Replacements in a Minibinder Against a DUF5678 Domain Protein

The target is the DUF5678 domain-containing protein from Archaea.

Target sequence: MGKIKVPEGFWDDQEWGFRYHTKLLEKYRDEWIAIVNREVVAAGKDLGKVEEVAKKKTGRDPAVMFVESGTHIY
Starting minibinder sequence: MSYAEMKRLFDDFMVPAQAHVDRQGEKLVEEHGGGSRRIRKMIAHKLARLMRNPLAFLRRRLQKKGVSDSVFDRILAEWRASQ

This is the structural model for those sequences.
């Protein structure tokens, strides 16, 4: 029985996205972004497409983040 | 794949995922000097938002293994009830 594997750097890239959330809102408001090595490599409304584009560009499964337009209260 | 096996795959992912998100929350509290009630409430909302991302990743990976959205939602509800 297999496990669901967390991609290399997934949590570091998610933390990067969280810390830069306000800046990311300027460009990616209410979209999914794929992050690889602390860089946004794909963005869009459809998470599946975003992951696919990121994997094609980088050869890796990305960290994913929804850039929510809500307040920083979240 | 049995329901028990699907739930095990979910739980095996979520334990470390929750630990990572909790650690990010601790960093936020430290950055705010231990935090007022308002800051702690803000951090709690940020932590809930942070879990959206690993949950979306997990949902897609389990979908590829044949776990329907309804089964996933049931497992998620059970996880939330156990926290």

Every structure and every verdict on binding given here was computed by structure prediction; none was measured in a laboratory.

Design 1. The first design carried p.Lys27His on helix 1 of the binder with p.Arg49Thr and p.Asn53Leu on helix 2, and was predicted to weaken binding relative to the reference, here the starting design. In the reference, binder Lys27 formed a salt bridge with target Glu15, Arg49 lay against target Glu68, and the Asn53 side chain hydrogen-bonded to the backbone of target Phe66. His27 made no lasting contact and Thr49 only grazed Glu68. Leu53 still rested on target Val64 and Met65, and added Gln14, but a leucine side chain cannot hydrogen-bond. Lost polar and charged contacts probably mattered, though the three replacements cannot be separated. The reference stayed as it was.

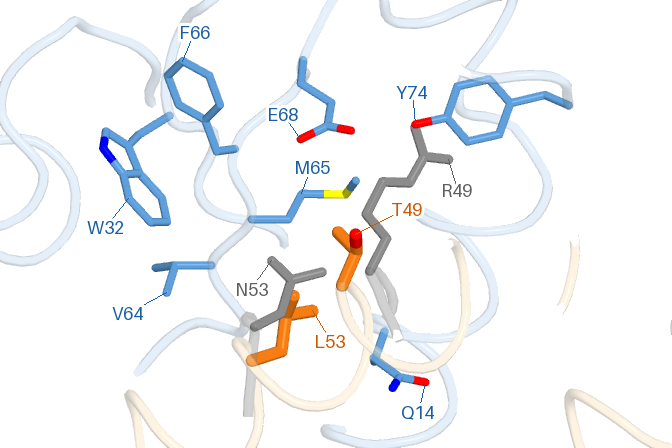
Close-up of p.Asn53Leu and p.Arg49Thr, with old side chains gray, new ones orange and target residues, among them Val64, Met65, Phe66 and Glu68, blue. In every panel, a dashed line is a polar contact in that particular model; the text counts only contacts that most of the models share.

Design 2. Here p.Asp12Gly and p.Gln24Ala on helix 1 were joined by p.Phe57Lys on helix 2. The model rated this design far less likely to bind than the unchanged reference, and it was dropped. Asp12 and Gln24 had made only glancing contacts, whereas binder Phe57 sat against target Pro7 and Phe10. The model could not place the new complex with confidence, so its contacts cannot be read. A charged lysine is likely to be a poor match for that greasy spot, but this trio alone does not prove it.

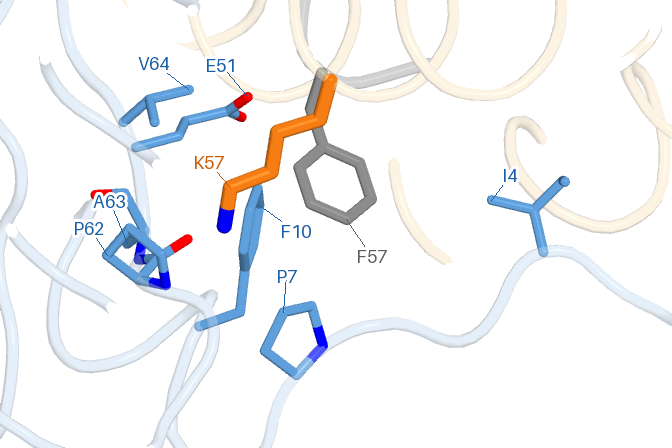
Close-up of p.Phe57Lys, the variant laid onto the earlier design's pose, with target Pro7 and Phe10 among the residues drawn.

Design 3. Three helix 1 replacements, p.Glu5Lys, p.Arg8Gln and p.Glu31Thr, left predicted binding about level with the reference, which was kept. Binder Glu5 and Arg8 had little or no hold on the target, and their successors did no better; Lys5 merely brushed target Met1. Glu31 had formed a salt bridge with target Arg19, and the uncharged Thr31 lost it. One inference is that this charge pair, at the edge of what the model weighs, contributes little, although the other two replacements could have masked a cost.

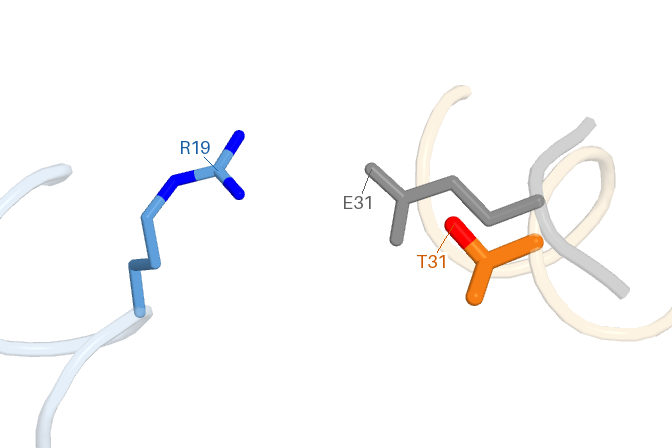
Close-up of p.Glu31Thr beside target Arg19.

Design 4. With p.Glu5Ala, p.Leu9Ile and p.Phe13His, all on helix 1, the design was predicted to bind more weakly than the reference, so nothing was carried forward. Ile9 settled more firmly on target Gly2 and Ile4 than Leu9 had, while position 5 stayed out of contact. Binder Phe13 had rested on target Ile4 and Val6; His13 turned up against target Trp11 instead. Elsewhere, binder Phe57 let go of Pro7 and Leu62 let go of Ile4. Histidine is more polar than phenylalanine, which may suit the greasy Ile4 and Val6 less well, but the blame is shared among three changes.

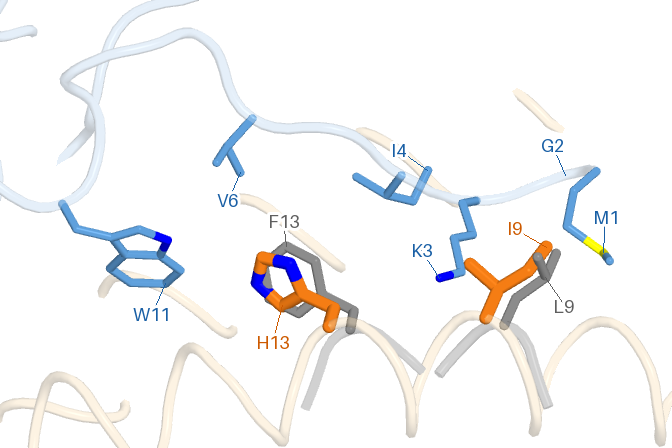
Close-up of p.Leu9Ile and p.Phe13His, with target Gly2, Ile4, Val6 and Trp11 among the residues drawn.

Design 5. A single replacement, p.Phe57Glu on helix 2, made the design much less likely to bind, by the model, and the reference stood. Binder Phe57 had been in contact with target Pro7 and Phe10. With Glu57 no trustworthy complex emerged, so there are no new contacts to compare. Because nothing else changed, the loss belongs to this position: a negative charge probably cannot replace an aromatic ring against a proline and a phenylalanine.

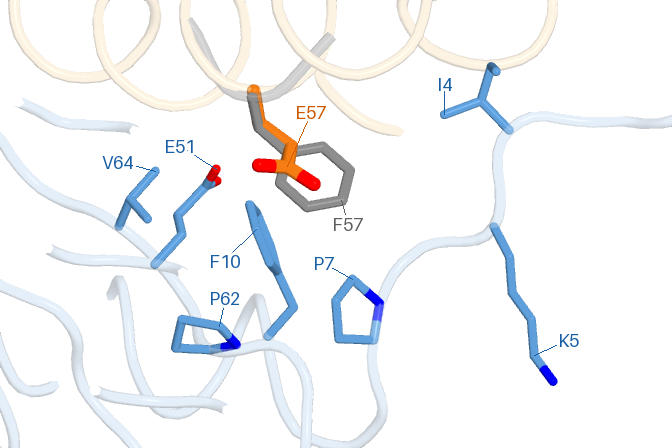
Close-up of p.Phe57Glu, the variant laid onto the earlier design's pose, with target Pro7 and Phe10 among the residues drawn.

Design 6. Another single replacement, p.Leu50Ile on helix 2, was predicted to weaken binding, and the reference was retained. Binder Leu50 had rested on target Phe18; Ile50 touched target Gln14 instead, and the binder was modelled in a different pose. The two side chains are equally greasy and equal in size, differing only in where they branch. Shape is therefore a likelier cause than polarity, though the changed pose makes a contact-by-contact explanation unsafe.

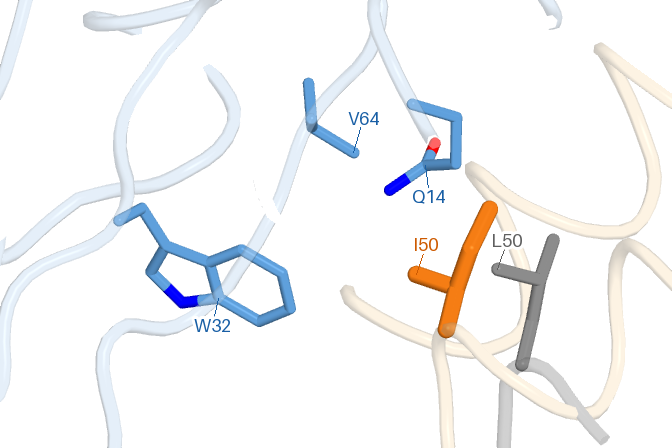
Close-up of p.Leu50Ile, the old binder laid onto the new pose, with target Gln14, Trp32 and Val64 drawn.

Design 7. The sole change was p.Phe57Arg, on helix 2, and predicted binding fell sharply against the reference, which remained in place. The starting point was again binder Phe57 against target Pro7 and Phe10, and again the model offered no dependable placement for the new complex. Arginine is long and positively charged, glutamate shorter and negative, yet both failed here alone. The sign of the charge thus seems to matter less than its presence.

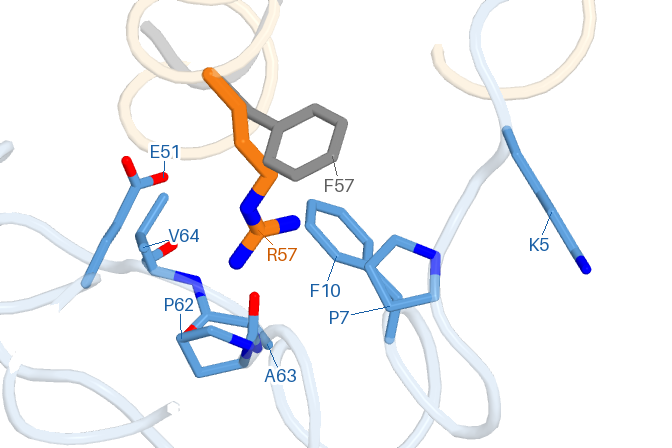
Close-up of p.Phe57Arg, the variant laid onto the earlier design's pose, with target Pro7 and Phe10 among the residues drawn.

Design 8. Combining p.Arg8Val on helix 1 with p.Lys46Arg and p.Arg52Pro on helix 2 gave a design far less likely to bind, by the model, than the reference, which was kept. Binder Lys46 had lain along target His72, Ile73 and Tyr74, and Arg46 held none of them steadily. Binder Arg52 had touched target Phe66 and formed a salt bridge with Glu68; Pro52, having no charge, could not. The whole pose shifted, costing binder Ala56 its contact with Trp32 and Arg60 its contact with Leu47. The missing salt bridge is a plausible contributor, not an isolated cause.

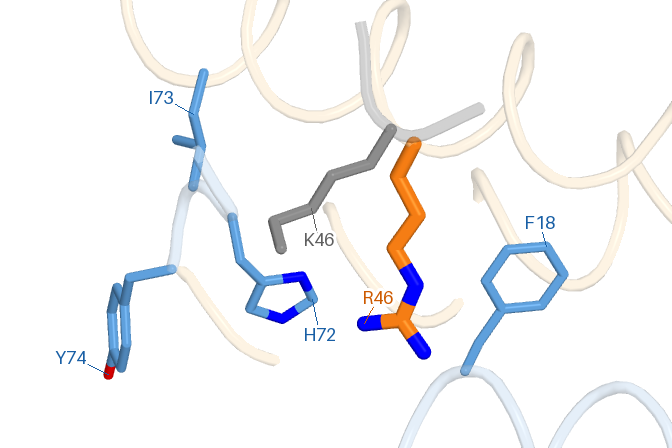
Close-up of p.Lys46Arg, with target Phe18, His72, Ile73 and Tyr74 drawn.

Design 9. This design brought together p.Ala17Phe on helix 1 and p.Arg52Met and p.Ala56Ser on helix 2, and was predicted to weaken binding greatly; the reference did not change. In the reference, the small binder residues Ala17 and Ala56 sat against target Trp11 and Trp32, while Arg52 paired with target Glu68. No reliable pose came back, so the fate of these contacts is unknown. Phenylalanine is much bulkier than alanine and may not fit beside Trp11, but methionine's lack of charge at position 52 is an equally open suspect.

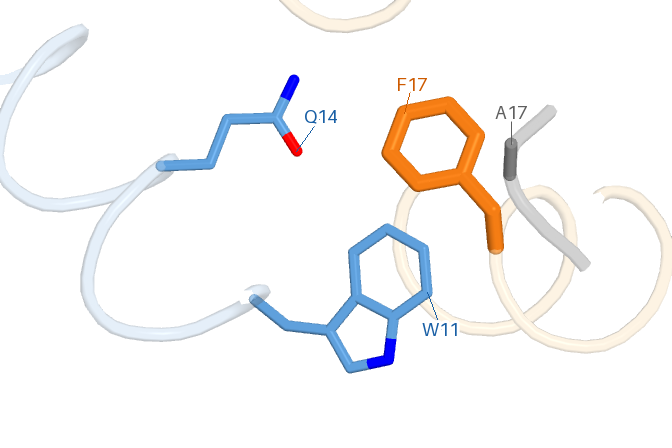
Close-up of p.Ala17Phe, with target Trp11 and Gln14 drawn.

Design 10. Three helix 2 replacements, p.Arg52Gln, p.Asn53Leu and p.Phe57Leu, produced a large predicted loss of binding, and the reference was left alone. They removed the charge facing target Glu68, the side chain bonded to the backbone of Phe66, and the aromatic ring against Pro7 and Phe10. The model again found no pose it could trust. Leucine is greasy but not aromatic, so the ring itself may count at position 57, though two other changes accompanied it.

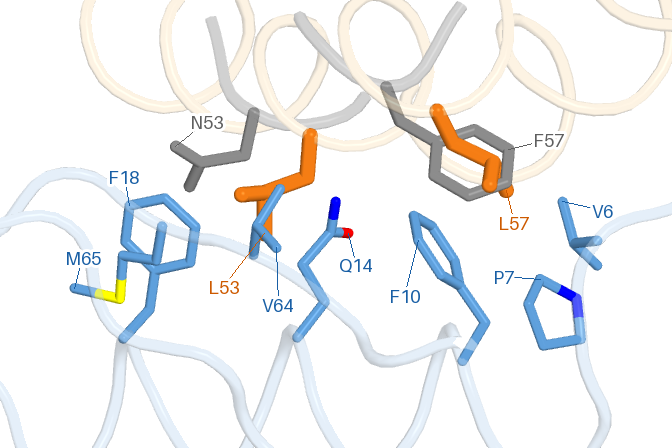
Close-up of p.Phe57Leu and p.Asn53Leu, with target Pro7, Phe10, Val64 and Met65 among the residues drawn.

Design 11. With p.Arg8Gln and p.His32Lys on helix 1 and p.Lys46Asp on helix 2, the design was predicted to strengthen binding, and it became the new reference. Position 8 went from a faint touch on target Met1 to none. Lys32 reached target Tyr74, which His32 had not. Asp46 gave up Lys46's contacts with target His72 and Ile73 but kept Tyr74, now with a hydrogen bond. Binder Phe13 exchanged Val6 for Trp11, Gln24 gained Glu15, and Phe57 lost Pro7. New polar contacts at Tyr74 may have helped, but no single replacement can claim the gain.

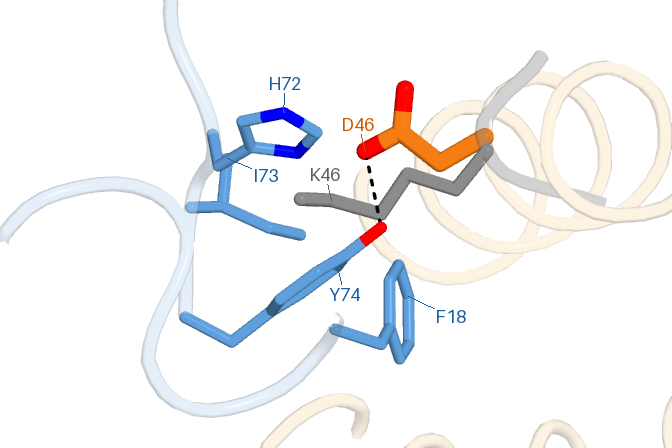
Close-up of p.Lys46Asp, with target Phe18, His72, Ile73 and Tyr74 drawn.

Design 12. Replacing one residue of the new reference, p.Phe57Trp on helix 2, left predicted binding essentially unchanged, so it was not carried forward. Binder Phe57 now lay against target Val6, Phe10 and Asp61. Trp57 covered Ile4, Val6, Pro7, Phe10 and Val64, and its side chain hydrogen-bonded to the backbone of Pro62. In exchange, binder Phe13 lost Ile4 and Asp46 lost Tyr74. The larger aromatic ring evidently suits this greasy patch, and the losses elsewhere may have cancelled its extra contacts.

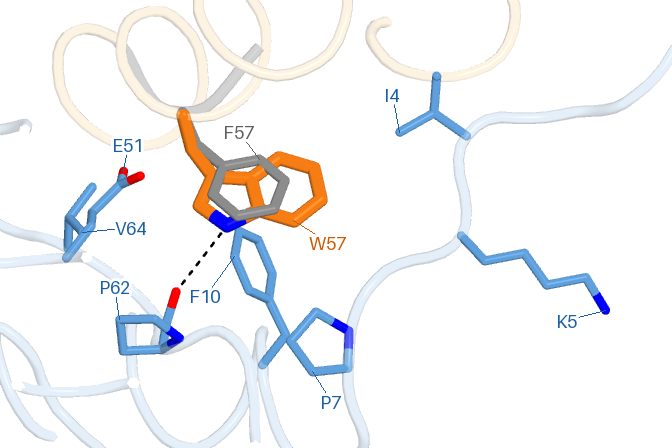
Close-up of p.Phe57Trp, with target Ile4, Pro7, Phe10, Pro62 and Val64 among the residues drawn.

Design 13. The model judged p.Glu31Asn on helix 1, together with p.Leu50Val and p.Asn53His on helix 2, less likely to bind than the reference, which stayed. Uncharged Asn31 lost the salt bridge with target Arg19. Val50 still sat on target Phe18, and His53 kept the hydrogen bond to the backbone of Phe66 while exchanging Val64 for Phe18 and Phe66. Binder Asp46 also lost Tyr74. These contacts do not clearly explain the drop, since design 3 lost the same salt bridge and held level.

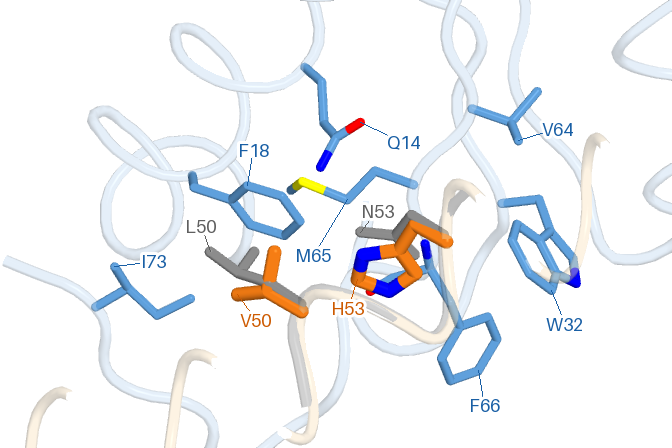
Close-up of p.Asn53His and p.Leu50Val, with target Phe18, Val64, Met65 and Phe66 among the residues drawn.

Design 14. One replacement on helix 1, p.His20Phe, was predicted to strengthen binding and was carried into the reference. Binder His20 had rested on target Trp11 alone; Phe20 kept that contact and spread onto Gln14 and Glu15. Arg49 regained target Glu68, while Asp46 lost Tyr74 and Arg52 lost Phe66. Since this was the only change, the predicted gain can be traced to it. A likely reason is that phenylalanine, larger and less polar than histidine, suits the broad aromatic face of Trp11.

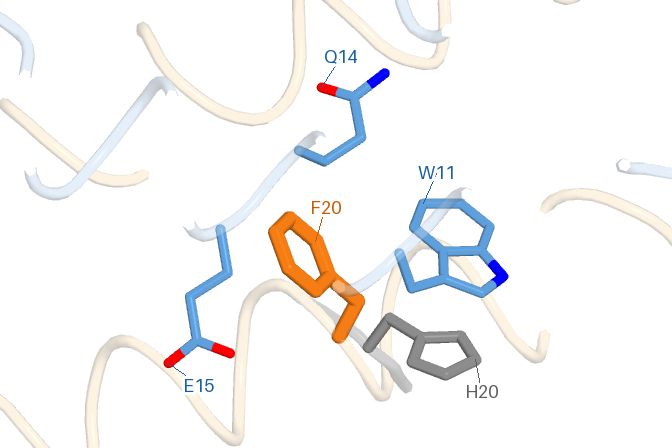
Close-up of p.His20Phe, with target Trp11, Gln14 and Glu15 drawn.

Design 15. Three helix 2 replacements, p.Ala48Gly, p.Pro54Ile and p.Phe57Trp, were together predicted to strengthen binding, and all three entered the reference. Position 48 touched nothing before or after. Ile54 stayed on target Trp11, as Pro54 had. Trp57 again spanned Ile4, Val6, Pro7, Phe10 and Val64 and bonded to the backbone of Pro62. Binder Leu47 gained Phe18, whereas Pro16 and Ala17 lost Trp11 and Arg61 lost Ile4. The wide aromatic contact at 57 may contribute, but the same replacement alone had been neutral in design 12, so the credit stays shared.

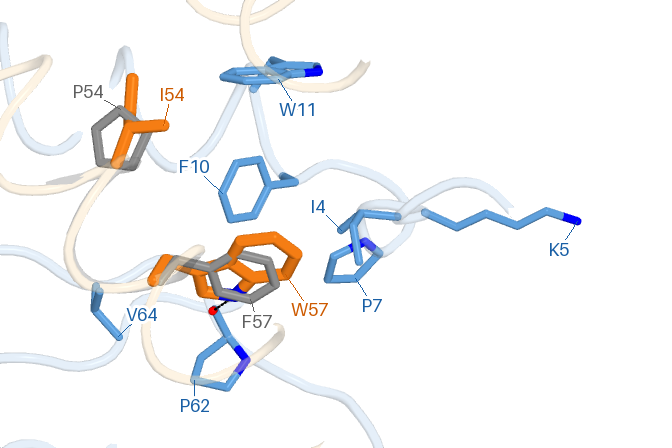
Close-up of p.Phe57Trp and p.Pro54Ile, with target Ile4, Phe10, Trp11, Pro62 and Val64 among the residues drawn.

Design 16. A lone p.Phe13Trp on helix 1 came out about equal to the reference in predicted binding and was not adopted. Binder Phe13 had touched target Ile4 and Trp11; Trp13 held both and added Val6 and Phe10. Meanwhile, binder Trp57 lost Val6, and Leu58 and Lys65 lost Ile4, though Arg61 regained it. The bigger ring probably took over surface that its neighbors had been using, leaving little net change.

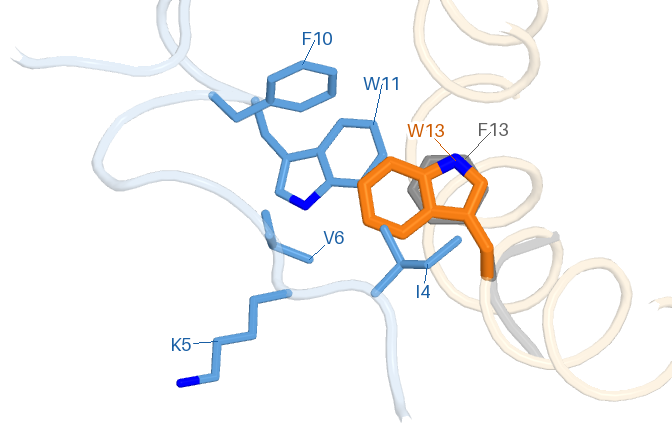
Close-up of p.Phe13Trp, with target Ile4, Val6, Phe10 and Trp11 among the residues drawn.

The overall best was therefore design 15, predicted to bind far better than the starting design. It carries p.Arg8Gln, p.His20Phe, p.His32Lys, p.Lys46Asp, p.Ala48Gly, p.Pro54Ile and p.Phe57Trp.

Final minibinder sequence: MSYAEMKQLFDDFMVPAQAFVDRQGEKLVEEKGGGSRRIRKMIAHDLGRLMRNILAWLRRRLQKKGVSDSVFDRILAEWRASQ

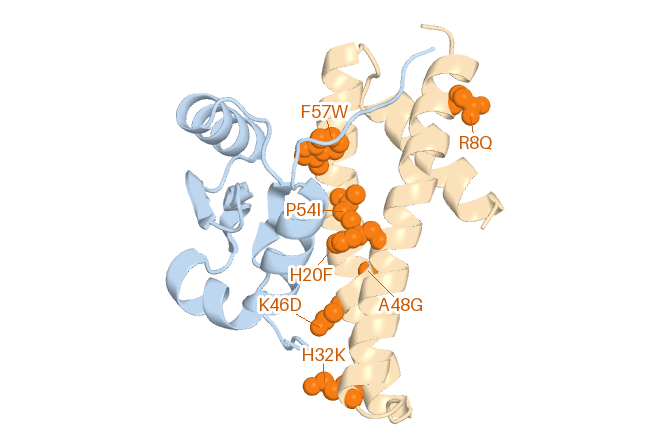
The whole final complex, target pale blue and binder pale orange, with the side chains that differ from the start shown as orange spheres.

What this target wants from a binder, as far as the predictions favor anything, is first a large aromatic side chain at position 57, facing target Pro7 and Phe10. Phenylalanine and tryptophan both served; glutamate and arginine alone were heavily penalized, and lysine and leucine appeared only in failed combinations. Phenylalanine is favored at 20, against target Trp11. At 13, phenylalanine and tryptophan scored alike, while histidine featured in a weaker trio. Leucine is favored at 50, near target Phe18: isoleucine alone was worse, and valine came in a weaker trio.

The polar advice is less certain. Keeping arginine at 52, opposite target Glu68, and asparagine at 53, bonded to the backbone of Phe66, looks prudent, because every design that changed either was predicted to be weaker, though always alongside other changes. Lysine at 27, paired with target Glu15, rests on similar mixed evidence. Aspartate at 46 and lysine at 32, near target Ile73 and Tyr74, arrived together in a favored design. Glutamate at 31 remains unresolved. Above all, the predictions favor avoiding charge at 57, and judging a new contact by what its neighbors lose.